Antibody variants against a DUF1330 domain protein

The target was a DUF1330 domain-containing protein from Pseudomonadota. Its site combined a helical face with neighboring strands and loops, and offered both hydrophobic and charged side chains to an antibody Fv. All structures and binding effects described here came from computational prediction, not from experiment.

Target sequence: MTDRYILVNGKVKPEPDLLKWTAWFEAADRQVARTTCGEYVVSTVFLGEDHSFGEGPPLIFETMVFPLGEWNQQDMNRYSTLEQAKAGHADMVKNWTGGKS

Starting Fv: VH: QVQLVESGGVVVQPGGSLRLSCAASGFTFSDAVMHWVRQAPGKGLEWVSLIDPKSSEIHYSDSVKGRFTISRDNSKNSLYLQMNSLRTEDTALYYCAKLERGKGYFDSTLAWGQGTLVTVSS VL: QSVLTQPPSASGTPGQRVTISCSGSSAKDERIGINWYQHLPGTAPKLLIYSNNKRSSGVPDRFSGSKSGTSASLAISGLQSEDEADYYCAAGVSDILVVFGGGTKLTVL

Computed backbone of the complex, before any changes:
């Protein structure tokens, strides 16, 4: 069975009931961060499903980079915790703005 | 070419039972996630149930949980819905549907049958 | 109630352009493709648009889809009497489930 999770007060919690998970998924603000970098958007969300292939902690947060206004991902990374996702978002923004300070 | 043909819809009384069937062709049925979706008169599409290829992940809407049972027979390319303790609100056109995967994880659609009409009426 | 939000109805006269909106968590997530189905009474739902803006085979080019920032839209240009139908947005939100909007009943006046 696919492992499904919800986010409660910043904490990842299992939700095995598909309907409750789906209702939460569509009602929740799953966005962790979103940053426009010139012609690109860096989007980090809570996925709600585990993408880990059974190795290590669940991978349930994801940063993706899209050209602005296009559905064609250019870069991606996944994380297990909200804190990792926030840090990963900031790193991705730096990589796609060409700047390090 | 995906083809899905539902059958078994009839008029039944409240409290009755009915089994719907869906005959599938044009794809590898044993690899597919299958759904039942219904539309009651004057209402929108309501998801009813799903079953994965190996019958290891099965889910129901709250409106039918405990009363309906989804099943499949991969050797017969057939999907079933056993409906027990029928209520007037179960009156609907019932569709068999196949999950169609796109290129991305979140790029799925459904391929649909024509539906079979279930009427629950005294 | 559905998890994706659509207006319950829309209308137009022949030749006009009509737009139907779709909103919700999936509609504003850049990674999730929004699909549109046309549903004529007594028939199977017909996939019109997939992946936000791609037309299914045989769908006239007067049907178009788009997705921006906070919502997705279906546009029908050159409205015809046979376009009178229910229209549903939908999204594949998991590896096994597609969710639907509540539907929009389009009336051609």
């Amino acid at each position: 069975m696919t492992d499904r999770y919800i986010l409660v007060n910043g904490k990842v919690k299992p939700e095995p009931d598909l309907l409750k998970w789906t209702a939460w998924f569509e009602a929740a603000d799953r966005q962790v961060a979103r940053t426009t970098c010139g012609e690109y958007v860096v989007s980090t969300v809570f996925l709600g499903e585990d993408h880990s292939f059974g190795e290590g902690p669940p991978l349930i947060f994801e940063t993706m980079v899209f050209p602005l206004g296009e559905w064609n991902q250019q870069d991606m990374n996944r994380y297990s915790t909200l804190e990792q996702a926030k840090a990963g978002h900031a790193d991705m923004v730096k990589n796609w703005t060409g700047g390090k300070s | 070419q995906v083809q899905l043909v539902e059958s078994g819809g009839v008029v039944v009384q409240p409290g009755g039972s009915l089994r719907l069937s869906c005959a599938a062709s044009g794809f590898t049925f044993s690899d597919a996630v299958m759904h039942w979706v219904r539309q009651a008169p004057g209402k929108g599409l309501e998801w009813v149930s799903l079953i994965d290829p190996k019958s290891s992940e099965i889910h129901y809407s709250d409106s039918v949980k405990g009363r309906f049972t989804i099943s499949r027979d991969n050797s017969k390319n057939s999907l079933y819905l056993q409906m027990n303790s029928l209520r007037t609100e179960d009156t609907a056109l019932y569709y068999c549907a196949k999950l169609e995967r796109g290129k991305g994880y979140f790029d799925s659609t459904l391929a649909w049958g024509q539906g079979t009409l279930v009427t629950v009426s005294s | 109630q559905s998890v994706l939000t659509q207006p319950p109805s829309a209308s137009g006269t022949p030749g006009q352009r009509v737009t139907i909106s779709c909103s919700g968590s999936s509609a504003k997530d850049e990674r999730i493709g929004i699909n549109w189905y046309q549903h004529l009474p007594g028939t199977a739902p017909k996939l019109l648009i997939y992946s936000n803006n791609k037309r299914s085979s045989g769908v006239p080019d007067r049907f178009s889809g788009s997705k921006s920032g906070t919502s997705a839209s279906l546009a029908i240009s050159g409205l015809q009497s046979e376009d009178e139908a229910d229209y549903y947005c939908a999204a594949g939100v998991s590896d096994i489930l597609v969710v639907f909007g509540g539907g929009t009943k389009l009336t051609v006046l």

Numbering ran sequentially along each chain. Antibody residues are marked heavy or light, and unmarked residues belong to the target. Each variant was compared with its parent, the best design up to that point.

Heavy aspartate 107 to isoleucine, with light aspartate 29 to methionine, asparagine 52 to tyrosine and aspartate 95 to histidine, was predicted to diminish binding. Light Tyr52 settled against Trp71, but heavy Ile107 left that ring. Removing the light-chain aspartates cost salt bridges to Arg30 and Arg4, which may have outweighed the new packing.

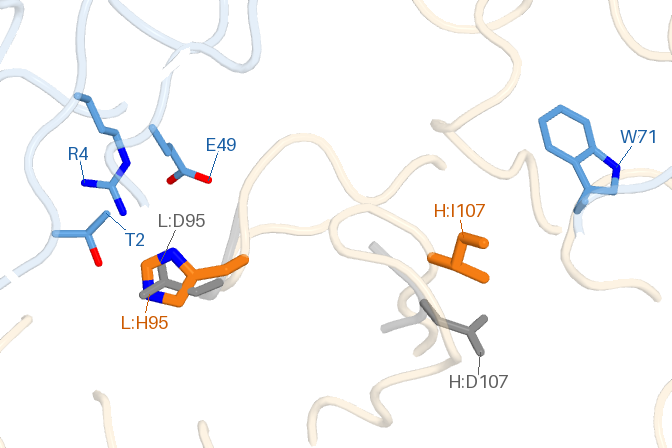
Light aspartate 95 to histidine and heavy aspartate 107 to isoleucine near Thr2, Arg4, Glu49 and Trp71, with old side chains gray, new ones orange and target residues blue. In every panel, a dashed line is a polar contact in that particular model; the text counts only contacts that most of the models share.

Heavy glutamate 57 to aspartate and light arginine 31 to lysine gave a large predicted loss. Both kept their charge, yet the shorter heavy Asp57 no longer paired with Arg4. Light Lys31, in CDR-L1, retained the Glu62 salt bridge but lost the hydrogen bond to the Ser43 backbone and lay near the like-charged Arg78. Charge alone seemed insufficient.

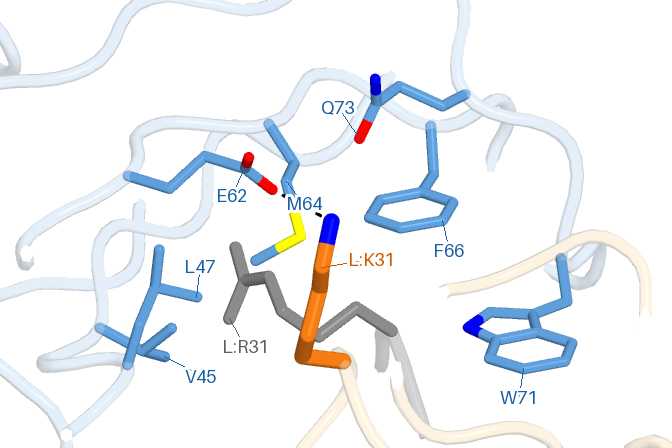
Light arginine 31 to lysine beside Val45, Leu47, Glu62 and Met64.

Heavy glycine 104 to tyrosine and tyrosine 105 to serine, with light lysine 28 to tryptophan and aspartate 95 to tyrosine, were computed to be favorable, and all were carried forward. The pose shifted. In CDR-L3, light Tyr95 gave up the Arg4 salt bridge but lay against Glu49 and His51, perhaps relieving the aspartate's repulsion with Glu49. In CDR-H3, heavy Tyr104 met Phe53, and heavy Lys103 gained bonds to Asp3 and the Asp50 and Ser52 backbones. Heavy Ser105 and light Trp28 had no stable contacts in this model.

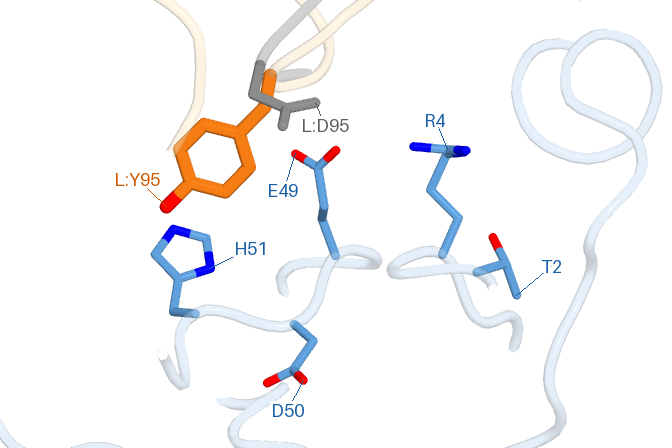
Light aspartate 95 to tyrosine beside Arg4, Glu49, Asp50 and His51.

Heavy lysine 54 to arginine plus light isoleucine 32 to methionine was predicted to diminish binding sharply. Heavy position 54 stayed off the target, and light Met32 touched Phe25 as the isoleucine had. Heavy Lys103 lost its links to Asp3, Ser52 and Phe53, though the local contacts did not show why.

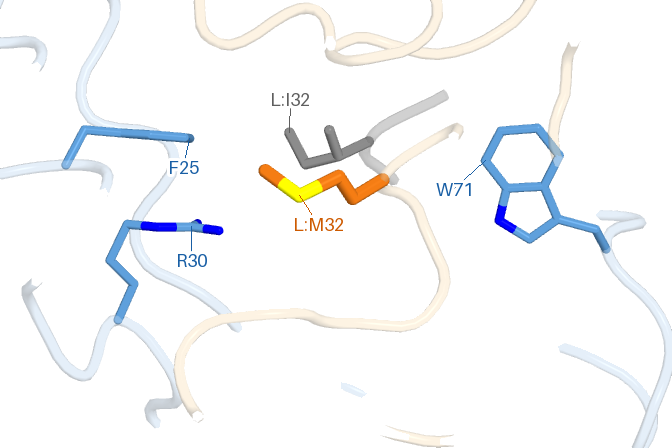
Light isoleucine 32 to methionine near Phe25, Arg30 and Trp71.

Light arginine 31 to phenylalanine and serine 94 to arginine were computed to be strongly unfavorable. No reliable complex emerged. Phenylalanine could not reproduce the arginine's bonds to Ser43 and Glu62, and light Arg94 may have been too bulky for the serine's place against Trp21.

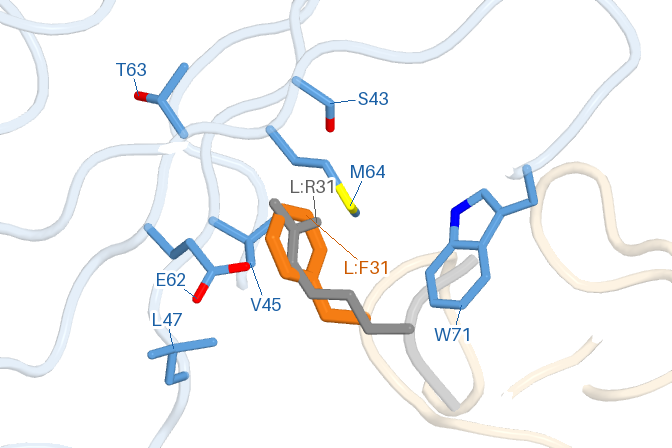
Light arginine 31 to phenylalanine near Ser43, Val45 and Glu62.

Heavy glutamate 57 to tyrosine with light leucine 97 to phenylalanine brought a large predicted loss, and the binding mode was uncertain. The first removed a CDR-H2 charge that had paired with Arg4, while the second enlarged a side chain resting on Leu18 and Thr22. Either could have been responsible.

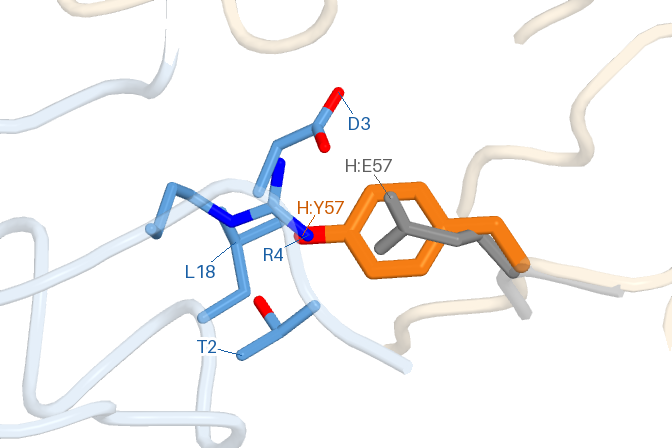
Heavy glutamate 57 to tyrosine, overlaid on the parent's pose, near Asp3, Arg4 and Leu18.

Light glutamate 30 to alanine and arginine 31 to tryptophan were predicted to diminish binding greatly. Light Ala30 still touched Phe66 and Trp71, and light Trp31 covered Val45, Leu47 and Met64. However, the salt bridges to Arg34 and Glu62 disappeared, as did heavy Lys103's polar contacts. Hydrophobic packing apparently could not replace charge pairing on these strands.

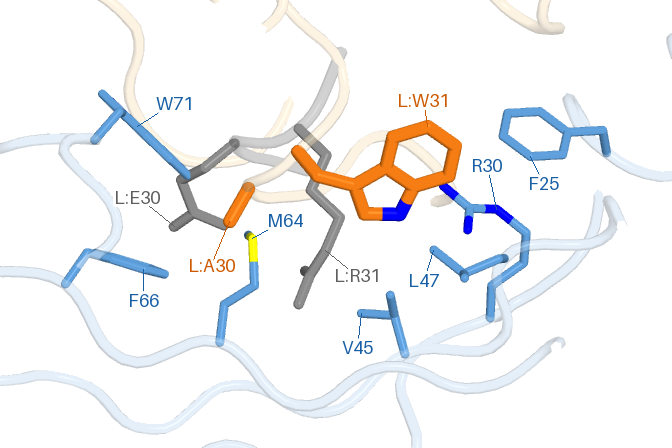
Light arginine 31 to tryptophan and glutamate 30 to alanine near Val45, Leu47, Met64, Phe66 and Trp71.

Light arginine 31 to leucine, paired with light leucine 97 to tyrosine, was computed to be highly unfavorable. The Fv could not be placed with confidence. Leucine offered nothing polar to Ser43 or Glu62, a plausible cause, although the ring introduced beside Leu18 and Thr22 could not be judged separately.

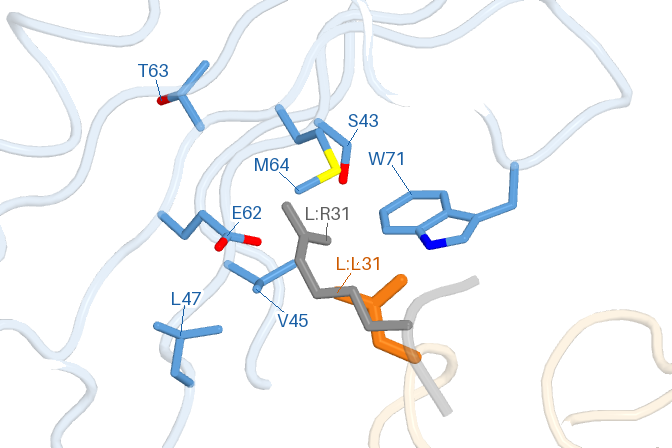
Light arginine 31 to leucine, overlaid on the parent's pose, near Ser43, Val45 and Glu62.

Heavy tyrosine 104 to glutamine, with light serine 94 to alanine, isoleucine 96 to valine and leucine 97 to aspartate, produced a large predicted loss and no dependable pose. The original residues had rested against Phe53, Trp21, Arg4, Leu18 and Thr22. The substitutions probably thinned this packing and put a charge beside the hydrophobic Leu18.

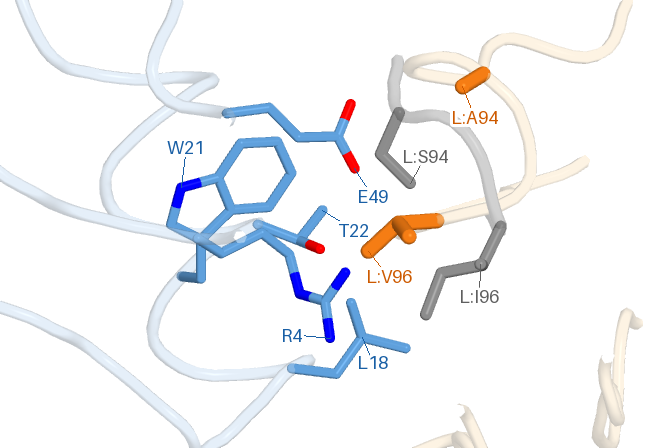
Light serine 94 to alanine and isoleucine 96 to valine, overlaid on the parent's pose, near Arg4, Leu18 and Trp21.

Heavy histidine 59 to glutamate, with light arginine 31 to lysine, tyrosine 95 to asparagine and isoleucine 96 to threonine, was predicted to diminish binding severely. The modelled placement was unreliable. Heavy His59 and light Ile96 had both touched Leu18, which likely suited the more polar replacements poorly. The ring against His51 and the arginine at Ser43 were removed too, so no single cause stood out.

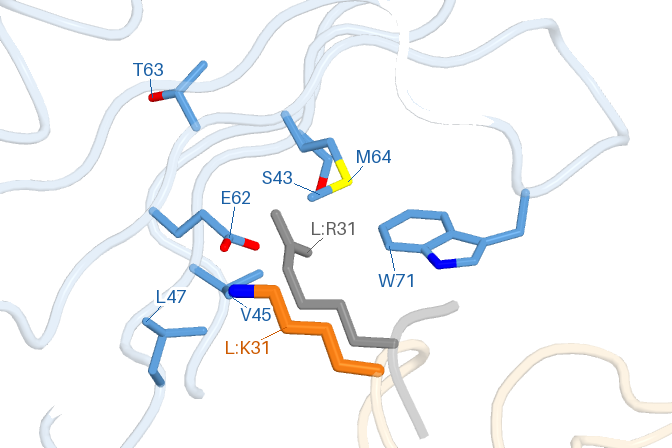
Light arginine 31 to lysine, overlaid on the parent's pose, near Ser43, Val45 and Glu62.

Light serine 56 to proline and leucine 97 to tyrosine gave a predicted gain, and this variant became the parent. Light Tyr97 kept the leucine's contacts with Leu18 and Thr22 and extended to Leu19. Light position 56, in CDR-L2, stayed clear of the target, so broader coverage of the helix was the likelier explanation. The result also suggested that light Leu31 had driven the earlier loss involving this tyrosine.

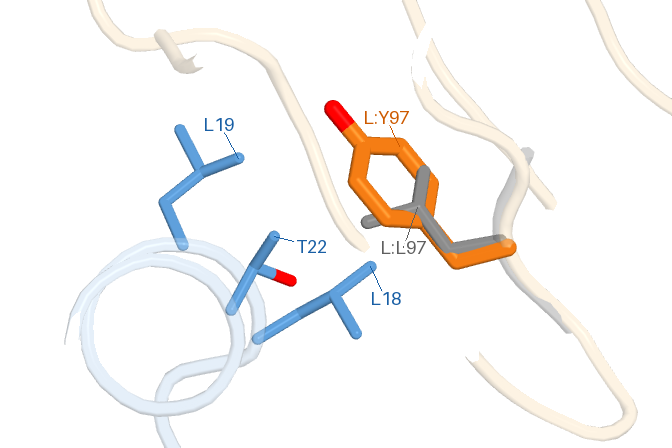
Light leucine 97 to tyrosine beside Leu18, Leu19 and Thr22.

Heavy leucine 50 to alanine, with light aspartate 29 to isoleucine, serine 94 to valine and tyrosine 95 to glutamate, was computed to be very unfavorable. No trustworthy pose was found. The changes trimmed a side chain touching Leu18, removed the partner of Arg30, added bulk by Trp21 and put an acid near Glu49, any of which might have contributed.

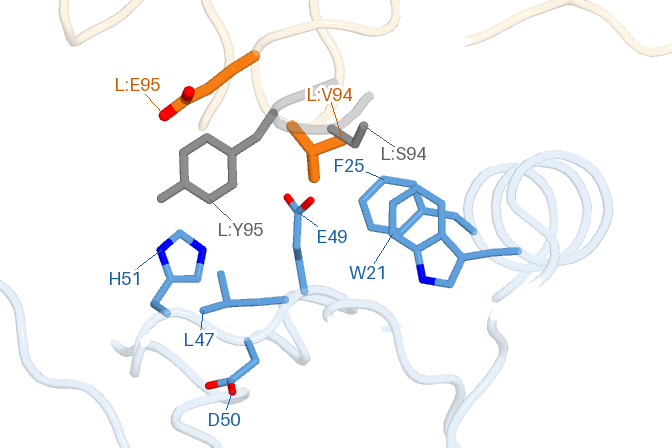
Light tyrosine 95 to glutamate and serine 94 to valine near Trp21, Glu49, Asp50 and His51.

Heavy histidine 59 to tryptophan and light glycine 33 to leucine led to a large predicted loss. Heavy Trp59 reached Pro16 and Asp17 as well as Leu18, while light Leu33 only grazed Trp71. Heavy Trp47 came away from Leu18 and light Ile96 from Arg4, suggesting that the larger ring disturbed its neighbors' packing.

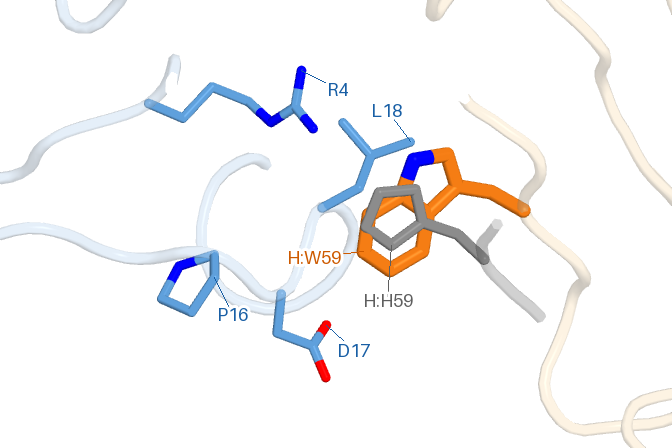
Heavy histidine 59 to tryptophan beside Arg4, Pro16, Asp17 and Leu18.

Light arginine 31 to tyrosine and tyrosine 95 to arginine were predicted to diminish binding markedly, leaving the pose unresolved. The exchange withdrew the positive charge from Glu62 and the ring from Glu49 and His51. Any attraction between the new arginine and Glu49 was apparently too little to compensate.

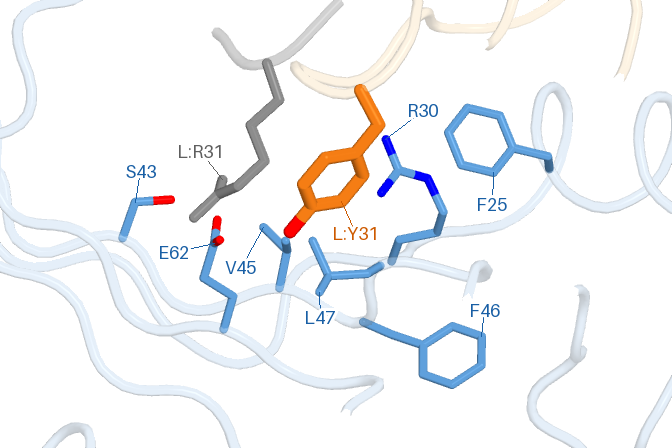
Light arginine 31 to tyrosine, overlaid on the parent's pose, near Ser43, Val45 and Glu62.

Light isoleucine 32 to glutamine with light tyrosine 95 to aspartate was computed to be strongly unfavorable, with no well-defined complex. A polar amide replaced the hydrophobic contact with Phe25, and an acid returned to a position by Glu49. The starting design had accommodated that aspartate, so the glutamine or the altered surroundings probably mattered too.

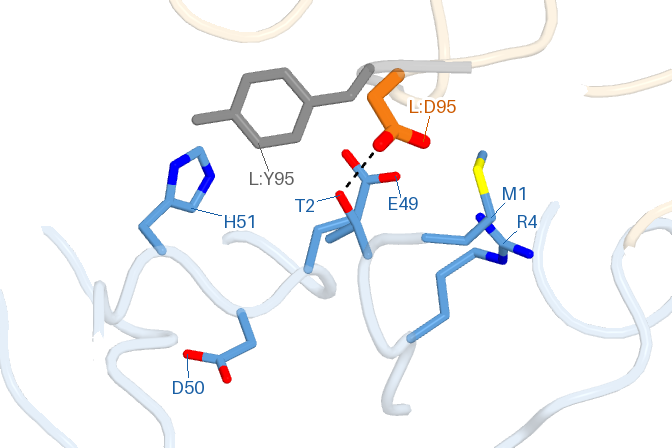
Light tyrosine 95 to aspartate near Arg4, Glu49, Asp50 and His51.

Light valine 93 to proline and isoleucine 96 to alanine resulted in a large predicted loss. Light Pro93 kept Phe25 and added Trp21, but light Ala96 no longer reached Arg4, and heavy framework Trp47 lost Leu18 and Leu19. A gap left by alanine, or a CDR-L3 backbone constrained by proline, could have loosened the fit.

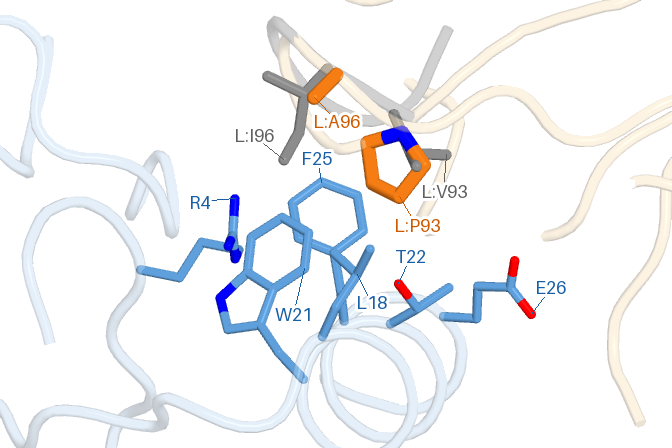
Light valine 93 to proline and isoleucine 96 to alanine near Arg4, Leu18, Trp21 and Phe25.

Heavy lysine 103 to arginine plus light glutamate 30 to valine was predicted to diminish binding substantially, and its placement was doubtful. Valine could not form the glutamate's salt bridge with Arg34. Arginine kept the lysine's charge but may have fitted differently among Asp3, Asp50 and Ser52.

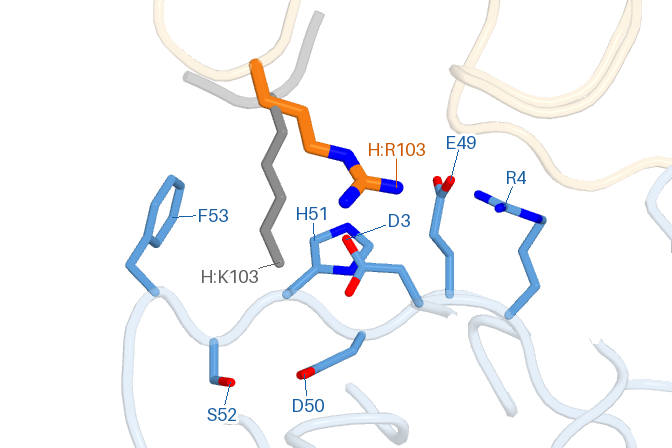
Heavy lysine 103 to arginine, overlaid on the parent's pose, near Asp3, Asp50, Ser52 and Phe53.

Heavy threonine 109 to histidine and light glycine 33 to leucine were predicted to boost binding, and both were kept. Light Leu33 packed against Trp71, where glycine had offered no side chain. Heavy His109 made no lasting contact, but heavy Tyr104 now met Trp71 and hydrogen-bonded to the Gln73 backbone, while heavy Lys103 released Asp3, Asp50 and His51. Better enclosure of Trp71 may explain the gain, and heavy Trp59 became the likelier cause of the earlier loss involving this leucine.

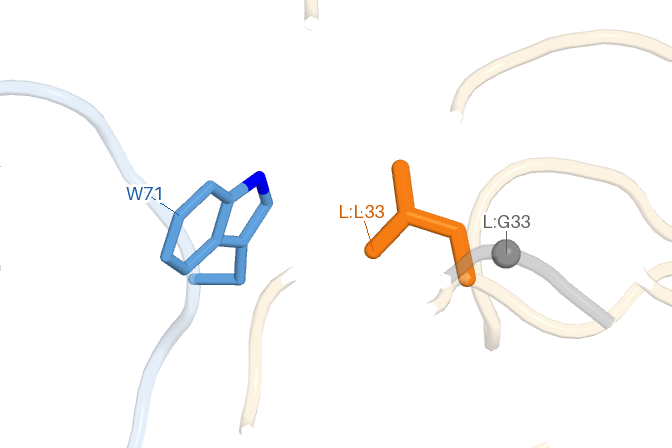
Light glycine 33 to leucine beside Trp71.

That variant was the best overall, with a confidently modelled interface and a large predicted gain over the start. It carried heavy Tyr104, Ser105 and His109 and light Trp28, Leu33, Pro56, Tyr95 and Tyr97. In its model, heavy Ser105 hydrogen-bonded to Glu62 and Arg78, and light Trp28 lay against Phe25 and Glu26.

Final Fv: VH: QVQLVESGGVVVQPGGSLRLSCAASGFTFSDAVMHWVRQAPGKGLEWVSLIDPKSSEIHYSDSVKGRFTISRDNSKNSLYLQMNSLRTEDTALYYCAKLERGKYSFDSHLAWGQGTLVTVSS VL: QSVLTQPPSASGTPGQRVTISCSGSSAWDERILINWYQHLPGTAPKLLIYSNNKRPSGVPDRFSGSKSGTSASLAISGLQSEDEADYYCAAGVSYIYVVFGGGTKLTVL

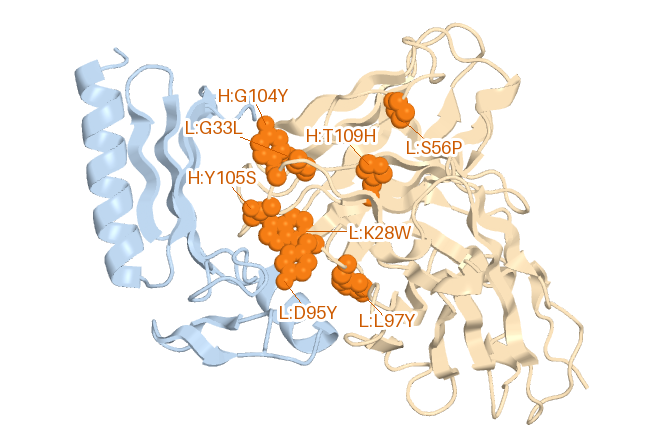
The whole final complex, with the target pale blue, the Fv pale orange and side chains that differ from the start as orange spheres.

Because substitutions always came in groups, preferences at single positions remained inferences. The predictions favored arginine at light 31 for Ser43 and Glu62, and every variant replacing it, even with lysine, fared much worse. They also favored acids at light 29, light 30 and heavy 57, facing Arg30, Arg34 and Arg4.

On the helix, the models preferred close hydrophobic packing, with light Ile32 and Val93 at Phe25, light Ile96 and heavy His59 at Leu18, and light Tyr97 across Leu18, Leu19 and Thr22, alongside a small light Ser94 at Trp21. On the loops, they favored light Tyr95 by Glu49, and light Leu33 and heavy Tyr104 around Trp71. The changes to avoid, by these predictions, were trading salt bridges for hydrophobic side chains, placing acids near Glu49 or Leu18, shrinking light Ile96 and enlarging heavy His59 to tryptophan.